# Fitting an antibody to a charged face of MsrB

A surface crowded with carboxylates is awkward to cover, because each one must give up water and needs a partner in return. This site on bacterial peptide methionine sulfoxide reductase MsrB adds a nonpolar patch and a pair of arginines, so an antibody Fv meets several kinds of chemistry in one footprint.

The target sequence: MRKKIEKPDAEWREQLTPEQYEVTREKGTERPFSGDYQVTDVHGIYHCVCCNAPLFENEHKFDAGCGWPSFDRPLSSESVEEHFDTSHGMRRVEVTCGRCNAHLGHVFPDGPPTTGNRFCINSVALNFHEGE

The starting Fv: VH: DVQLQESGPSLVKPSQTLSLTCSVTGDSITRRYWSWIRKFPGNRLEYMGFVKVKGTTKYNPSLKSRISITRDTSKNQYYLDLNSVTTEDTATYYCANLFRDYWGQGTLVTVSA VL: DIVLTQSPATLSVTPGNSVSLSCRASQSVEFNLHWYQQKSHESPRLLIKYADILESGIPSRFSGSGSGTDFTLSINSVETEDFGMYFCQQNVQGPRTFGGGTKLEIK

In silico complex, binder last:
Amino acid sequence: MRKKIEKPDAEWREQLTPEQYEVTREKGTERPFSGDYQVTDVHGIYHCVCCNAPLFENEHKFDAGCGWPSFDRPLSSESVEEHFDTSHGMRRVEVTCGRCNAHLGHVFPDGPPTTGNRFCINSVALNFHEGE
Amino acid sequence: DVQLQESGPSLVKPSQTLSLTCSVTGDSITRRYWSWIRKFPGNRLEYMGFVKVKGTTKYNPSLKSRISITRDTSKNQYYLDLNSVTTEDTATYYCANLFRDYWGQGTLVTVSA
Amino acid sequence: DIVLTQSPATLSVTPGNSVSLSCRASQSVEFNLHWYQQKSHESPRLLIKYADILESGIPSRFSGSGSGTDFTLSINSVETEDFGMYFCQQNVQGPRTFGGGTKLEIK
Repeated sequence: MRKKIEKPDAEWREQLTPEQYEVTREKGTERPFSGDYQVTDVHGIYHCVCCNAPLFENEHKFDAGCGWPSFDRPLSSESVEEHFDTSHGMRRVEVTCGRCNAHLGHVFPDGPPTTGNRFCINSVALNFHEGE
Repeated sequence: DVQLQESGPSLVKPSQTLSLTCSVTGDSITRRYWSWIRKFPGNRLEYMGFVKVKGTTKYNPSLKSRISITRDTSKNQYYLDLNSVTTEDTATYYCANLFRDYWGQGTLVTVSA
Repeated sequence: DIVLTQSPATLSVTPGNSVSLSCRASQSVEFNLHWYQQKSHESPRLLIKYADILESGIPSRFSGSGSGTDFTLSINSVETEDFGMYFCQQNVQGPRTFGGGTKLEIK
């Protein structure tokens, strides 16, 4: 079990842009097609914008046509956590950063045959680090 | 399956250029970064440099202008040239991609008069 | 350059016992610290990526921990096939660097 990173909300607010804070710390959702992560020809790792933990590999990204970056799996089983969410009358599985509990997005069972899962992630929650 | 194999001379005289070839099978060399790494006697590893997807390079500053990494996309090979070698360049040389943990078997190059 | 200092330089262990190897960075590498094994006459092999993610095919007796500047590789119940060199490596800032290594040998 990983040790969690905990900070006061004021420190997160100083570190993050208002949009990053709203999405990752207040469970907001970015608008579809608003992120810069649609360029997928470069190998690399998507890291948590809050704590810089590695979360997703670009090679697991696929085009779901929905306007948010989508992955068929996390980098490892401990990179993210999944929480059942019935808020707003919807039955979804929330995905959070395994290190700092940042809200990332949701996972759905309509993914490609590789895993059957679609991790639909807010691009503002991620920083891309080009792999080598 | 991706495989890397180094080839080149095992003995180079001081002041000459050390030249090595890495042959890559199972992937196109234009789709990944490709690097050279060497292990000195005494087990110290040094990352020498790499060629990027678009063909530009980045080198360890410790090697300055002595190093050149090039590639031939038609042969799916990339190359190391290390100029003006001394006995301190004696090492086992590896071609590699660390992101995917691809390594060649390594080739020992001895620099000796 | 980011300097990675590994300790101890040599670690003698009886098979079946557990060990921990240290790697310390001269400045924060966040989670971008990786562990490699190199046995005699073999190429290096990745064991742990990003501090604590076990590479596929690596036995579960290997584990990693740490972030920032202080990292540990742990081997629970060392087996005879585990003897060899262990290196940490960072790639957060160029040039990429390796630690000086820890030799794991039979006691």

Structures and outcomes were computed rather than measured, with each verdict on binding drawn from a predicted score for the interface. Numbering is sequential along each chain and follows no antibody scheme. Antibody residues are labelled heavy or light, and all others belong to the target. Each variant was made from the template, the best design up to that point, and compared with it.

## The heavy chain and the acidic surface

Heavy K52R+V53T, in CDR-H2, scored above the starting design and became the template. Neither original residue had a steady contact. Heavy Arg52 now formed a salt bridge with the target's Glu130, while heavy Thr53 hydrogen-bonded to the backbone of Asp41 and rested against His43. Heavy Tyr33 also engaged His43, although light Arg96 lost its salt bridge to Glu132. Arginine's reach and threonine's hydroxyl both plausibly helped, but their effects cannot be separated.

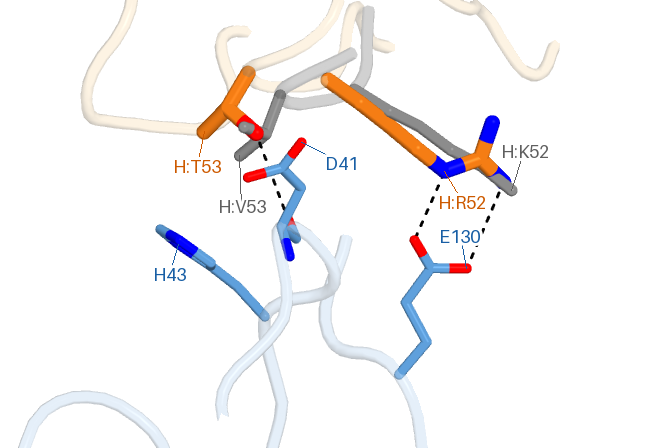
Heavy K52R+V53T near target Asp41, His43 and Glu130, with the old binder laid onto the new pose, old side chains in gray, new ones in orange and target residues in blue. Each close-up shows one of several predicted models, with close polar atoms joined by dashes; the text goes by what most predictions agree on, which may be fewer bonds.

Heavy R31Q+R52Y+R100I with light R96H scored far below the template. Heavy Arg52 had paired with Glu130 and heavy Arg100, in CDR-H3, with Glu57 and Glu59. Light Arg96 had bonded to the Glu132 backbone, while heavy Arg31 only grazed His43. The variant could not be placed reliably, but removing so much positive charge opposite an acidic surface is a likely cause.

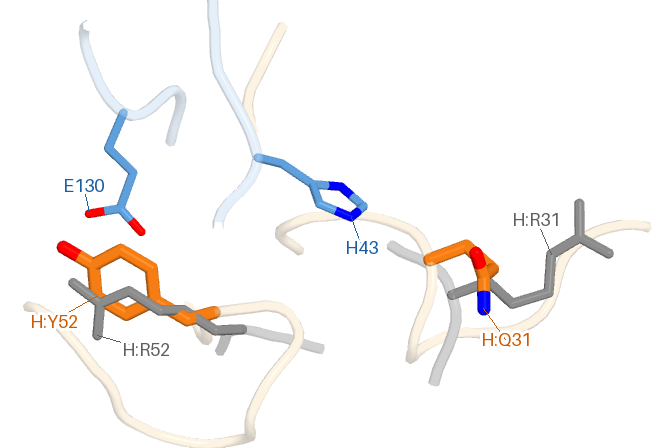
Heavy R31Q+R52Y laid onto the earlier design's pose, beside target His43 and Glu130.

Heavy I29V+F99R was superior by the score, and both mutations were carried forward. Heavy position 29, in CDR-H1, had no steady contact before or after. In CDR-H3, heavy Phe99 had lain against Gly44, Ile45 and Gly131. The arginine kept the Ile45 contact and added salt bridges to Glu57 and Glu59, plus hydrogen bonds to Asn58 and the Glu132 backbone. Heavy Ser35 and Tyr47 also gained hydrogen bonds to Glu132. The contacts suggest that arginine's nonpolar stem and charged tip suited this mixed surface, though it was not tested alone.

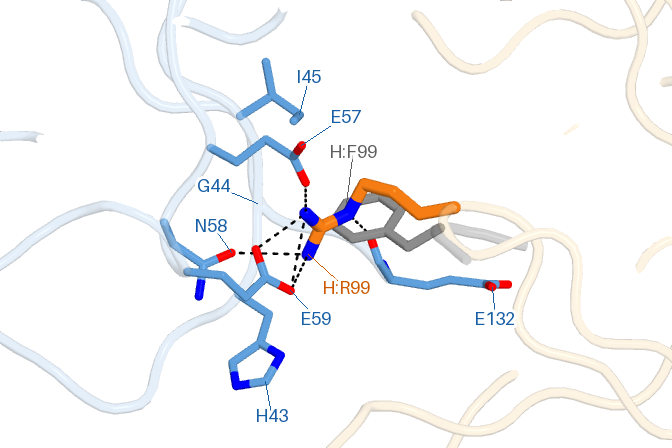
Heavy F99R among target Gly44, Ile45, Glu57, Asn58, Glu59 and Glu132.

## The light chain loops and their heavy chain neighbours

Heavy T53V+L98A with light Y50P+D52E was far inferior by the score and yielded no trustworthy complex. Valine removed the hydroxyl that heavy Thr53 had offered Asp41, and alanine shortened heavy Leu98, which had touched Glu132. In CDR-L2, light Tyr50 had covered Pro54 and Leu75, and light Asp52 had paired with the target's Arg2 and Arg99. Glutamate kept that charge, whereas proline removed an aromatic surface and may have distorted the loop.

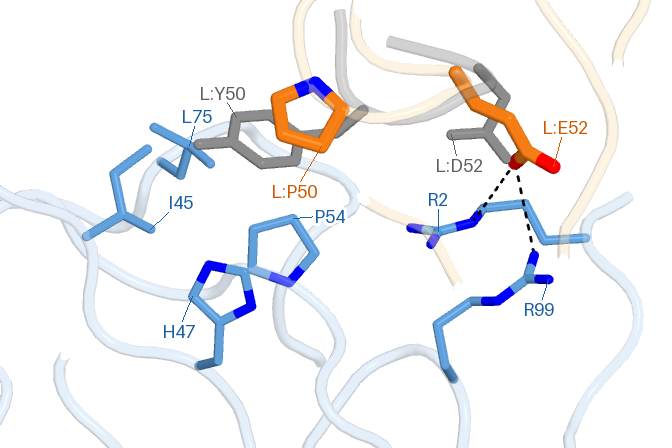
Light Y50P+D52E with target Arg2, Pro54, Leu75 and Arg99.

In CDR-L1, light V29I+E30G scored below the template. Light Glu30 had lain against Asn52 and hydrogen-bonded to it. Glycine only brushed Cys51 and Asn52, and the new light Ile29 scarcely reached Asn52. Light Phe31 lost its contact there too. A new bond from light Asn32 to His47 apparently did not make up for the looser fit.

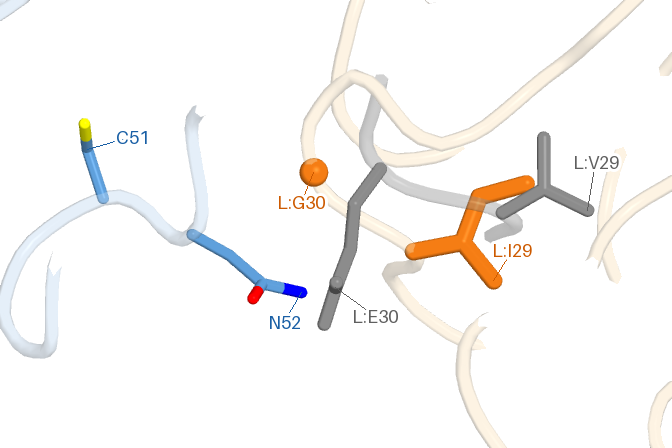
Light V29I+E30G beside target Cys51 and Asn52.

Combining heavy Y33S with light F31L+D52Q+I53L put the score far below the template's. Heavy Tyr33, in CDR-H1, had spanned His43 and the tail from Glu130 to Glu132, bonding to the His43 backbone and to Glu130. Light Phe31 had nestled among the target's Ile5, Asn52, Ala53, Pro54 and Arg99. The variant lost both rings, neutralized light Asp52 and reshaped light Ile53, which had touched Ser76. With no dependable model of the complex, the lost rings remain a plausible but unproven explanation.

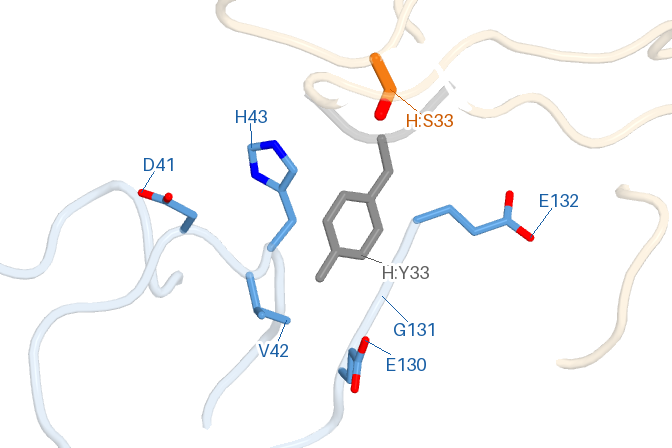
Heavy Y33S with target His43, Glu130, Gly131 and Glu132.

Heavy R100G with light E30G+Y50H+R96Q was inferior by the score. The glycines gave up the salt bridges from heavy Arg100 to Glu57 and Glu59 and the bond from light Glu30 to Asn52. Light His50 still covered Pro54 and Leu75 and added Ile45, while light Gln96, in CDR-L3, lost only a marginal touch on Glu132. Since heavy Ser35 and Tyr47 also stopped bonding to Glu132, the cost probably lay in polar contacts.

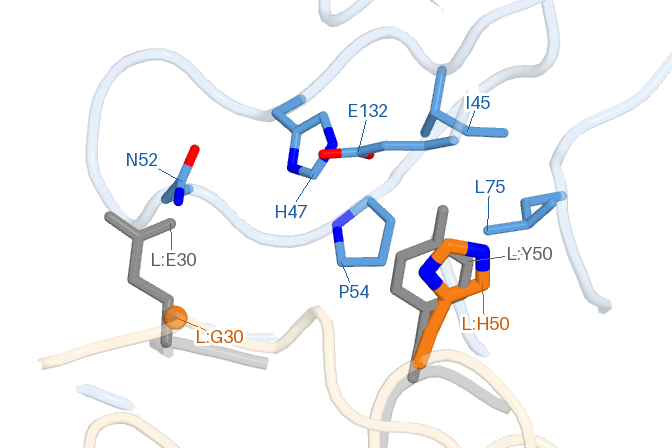
Light E30G+Y50H near target Ile45, Asn52, Pro54 and Leu75.

The variant carrying heavy Y33S+R100N and light N32H+Y50M scored far below the template. Serine could hardly span His43 and the tail as heavy Tyr33 had, and asparagine offered no charge to Glu57 and Glu59. Light Asn32 had only skimmed His47, while light Tyr50 had covered Pro54 and Leu75. No convincing arrangement emerged to show which change mattered most.

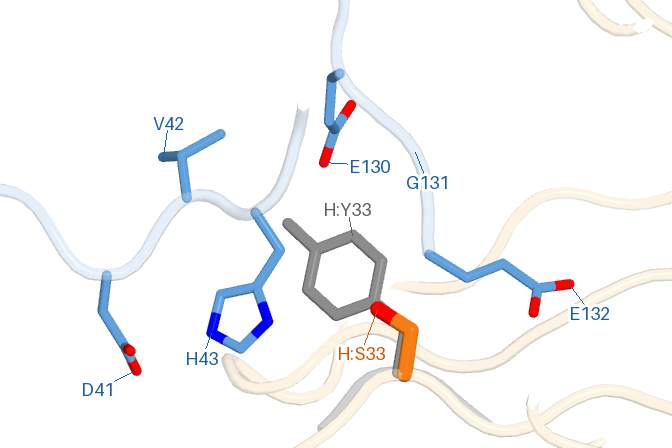
Heavy Y33S laid onto the earlier design's pose, between target His43 and the Glu130 to Glu132 segment.

## Around the target's C-terminal tail

Heavy Y33E+R99N was far inferior by the score, and the antibody shifted on the target. Heavy Glu33 kept only the Gly131 contact. Heavy Asn99 touched Glu132 but no longer engaged Ile45, Glu57, Asn58 or Glu59, and the bonds from heavy Ser35 and Tyr47 to Glu132 disappeared. Adding an acid while removing a base probably made the heavy chain a poor electrostatic match.

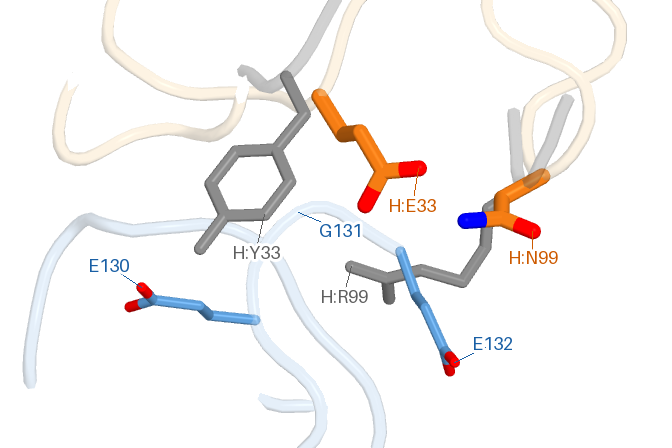
Heavy Y33E+R99N near target Glu130, Gly131 and Glu132, with the old binder laid onto the new pose.

Heavy T53N+L98H with light E30Y+R96N scored below the template. Heavy Asn53 kept the bond to the Asp41 backbone but lost the Asp41 side chain and His43. Heavy His98 touched His43 instead of holding Glu132, and light Tyr30 leaned on Asn52 without a hydrogen bond. Glu132 changed partners, gaining light Asn96 and a salt bridge to heavy Lys58 while losing its bonds to heavy Ser35 and Tyr47. The new contacts seemingly did not repay the losses.

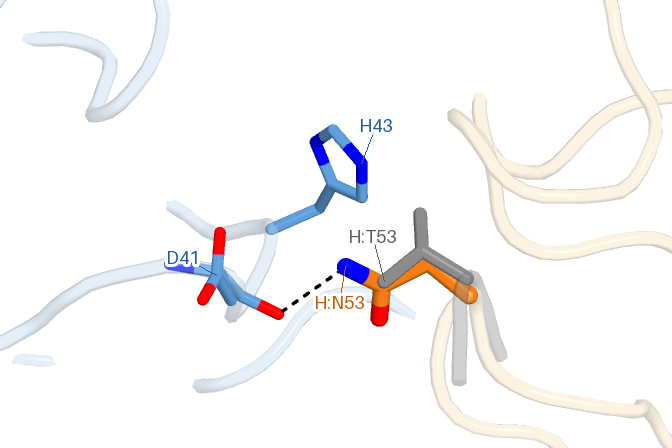
Heavy T53N beside target Asp41 and His43.

With heavy Y33H+R52E, the design was inferior by the score and its pose moved. Heavy His33 bonded to the tail's backbone but no longer bridged to the target's His43. Heavy Glu52 had no steady contact where arginine had paired with Glu130, as one would expect of like charges. Heavy Arg31 picked up Asp41 and His43, but heavy Ser35 and Tyr47 again released Glu132.

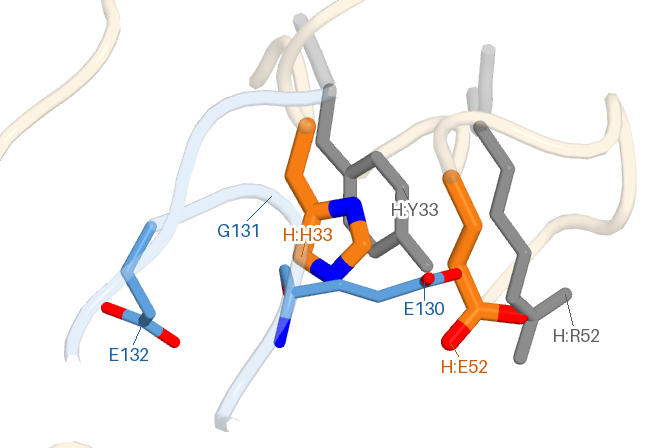
Heavy Y33H+R52E near target Glu130, Gly131 and Glu132, with the old binder laid onto the new pose.

## The aromatic contacts and the rim

Light Y50F+N91S+G94L+P95I scored above the template and replaced it. Light Phe50 kept Pro54 and Leu75 and added Ile45, suggesting that this nonpolar patch had no need of tyrosine's hydroxyl. In CDR-L3, light Leu94 reached Glu130, which glycine had not, while light positions 91 and 95 still had no steady contact. Heavy Thr53 lost its bond to the Asp41 side chain. Extra packing may explain the gain, although no single mutation can be credited.

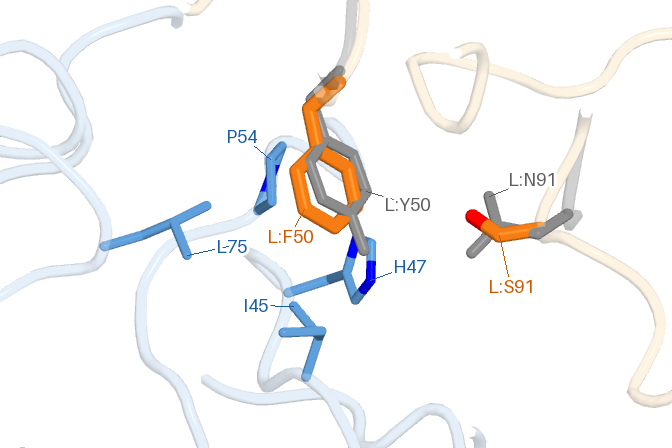
Light Y50F+N91S with target Ile45, His47, Pro54 and Leu75.

Light F31G+R96Y scored far below this new template. Glycine kept none of light Phe31's contacts with the target's Ile5, Asn52, Ala53, Pro54 and Arg99. Light Tyr96 made closer contact with Glu132 than arginine had, including a bond to its backbone, so the vacated aromatic site is the likelier cause.

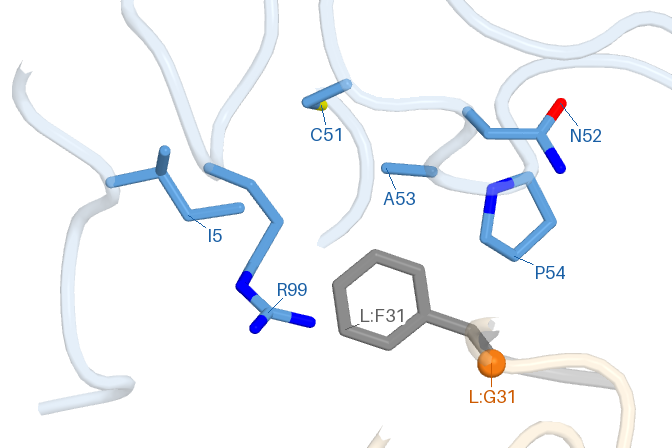
Light F31G among target Ile5, Asn52, Ala53, Pro54 and Arg99.

Heavy Y33L with light Q93I proved inferior by the score. Light position 93 had no steady contact in either form. Heavy Leu33 touched only Glu132, losing the tyrosine's bonds to His43 and Glu130, and heavy Ser35 and Tyr47 let go of Glu132. Light Arg96 regained a salt bridge there, but nonpolar bulk seemed a poor substitute for a ring bearing a hydroxyl.

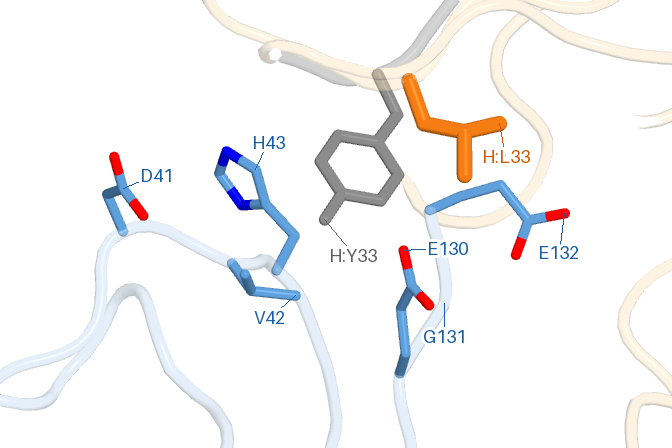
Heavy Y33L with target His43, Glu130, Gly131 and Glu132.

Pairing heavy S35D with light F31R gave a far inferior score and no reliable placement. Heavy Ser35, in CDR-H1, had hydrogen-bonded to Glu132, which aspartate would be expected to repel. Light Arg31 would bring charge into the phenylalanine's largely nonpolar site, next to the target's Arg99. Either mismatch could have been responsible.

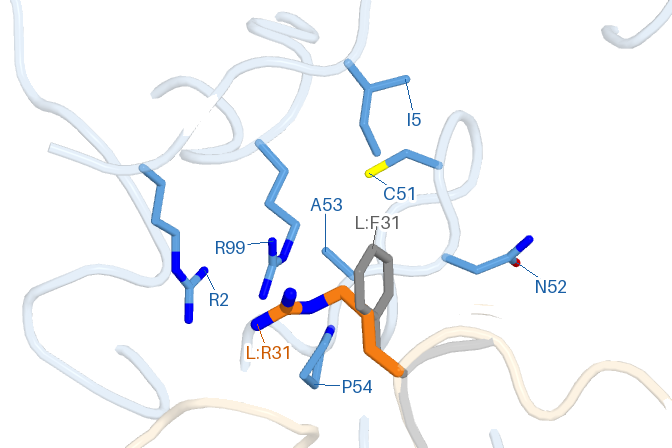
Light F31R laid onto the earlier design's pose, near target Arg2, Ile5, Pro54 and Arg99.

Heavy R52E+R99Y with light F31Q+D52Y scored far below the template. These mutations removed the heavy chain arginines paired with Glu130 and Glu57, the ring of light Phe31, and the light chain charge facing the target's Arg2 and Arg99. The predicted complex was too uncertain to apportion the loss.

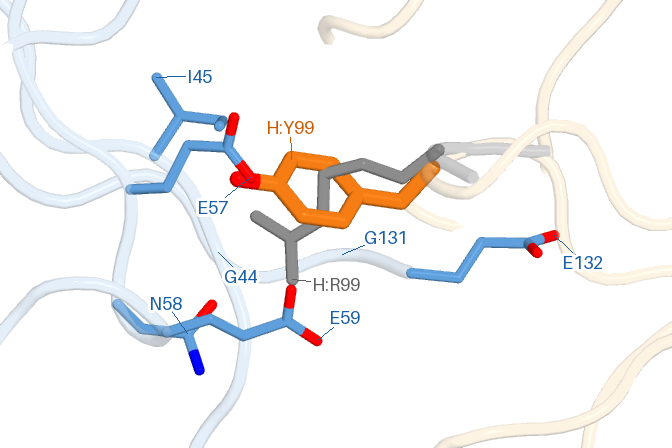
Heavy R99Y laid onto the earlier design's pose, near target Gly44, Ile45, Glu57, Asn58 and Glu132.

Light N32S+D52W scored about level with the template, which was retained. Light Ser32 only skimmed His47, much as asparagine had. Light Trp52 gave up the salt bridges to the target's Arg2 and Arg99 and lay against Arg2 and Glu78, while light Phe50 gained His47. Packing apparently compensated for the lost ion pairs, or those pairs had contributed little.

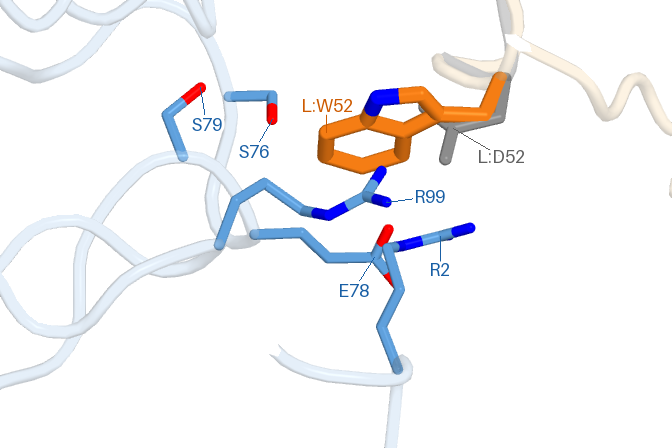
Light D52W beside target Arg2, Glu78 and Arg99.

## The whole interface

The best design carried heavy I29V+K52R+V53T+F99R and light Y50F+N91S+G94L+P95I. It scored far above the start, and its interface was predicted with confidence.

Its sequence: VH: DVQLQESGPSLVKPSQTLSLTCSVTGDSVTRRYWSWIRKFPGNRLEYMGFVRTKGTTKYNPSLKSRISITRDTSKNQYYLDLNSVTTEDTATYYCANLRRDYWGQGTLVTVSA VL: DIVLTQSPATLSVTPGNSVSLSCRASQSVEFNLHWYQQKSHESPRLLIKFADILESGIPSRFSGSGSGTDFTLSINSVETEDFGMYFCQQSVQLIRTFGGGTKLEIK

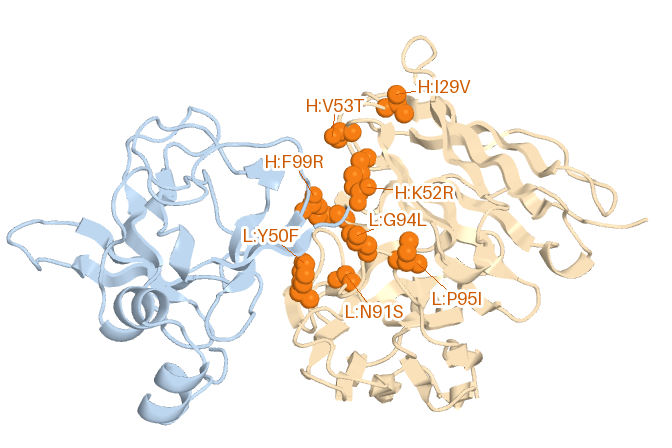
The final complex, with the target in pale blue, the binder in pale orange and side chains that differ from the start as orange spheres.

On the acidic side, the predictions favor arginines at heavy 52, 99 and 100, facing Glu130, Glu57 and Glu59. They favor tyrosine at heavy 33 to span His43 and the tail, supported by hydroxyls from heavy Thr53 toward Asp41 and from heavy Ser35 and Tyr47 toward Glu132, with heavy Leu98 alongside.

On the light chain, they favor phenylalanine at 31 against Ile5, Ala53 and Pro54, and an aromatic ring at 50 over Ile45, Pro54 and Leu75. Light Glu30 supplies a hydrogen bond to Asn52, and light Leu94 adds packing at Glu130. Light 52 appears more permissive, accommodating aspartate or tryptophan.

Because the mutations always came in groups, these preferences are inferences. Within that limit, the predictions argue against placing acids near the target's tail, stripping the heavy chain arginines that face its glutamates, or replacing the rings at heavy 33 and light 31 with small or charged side chains.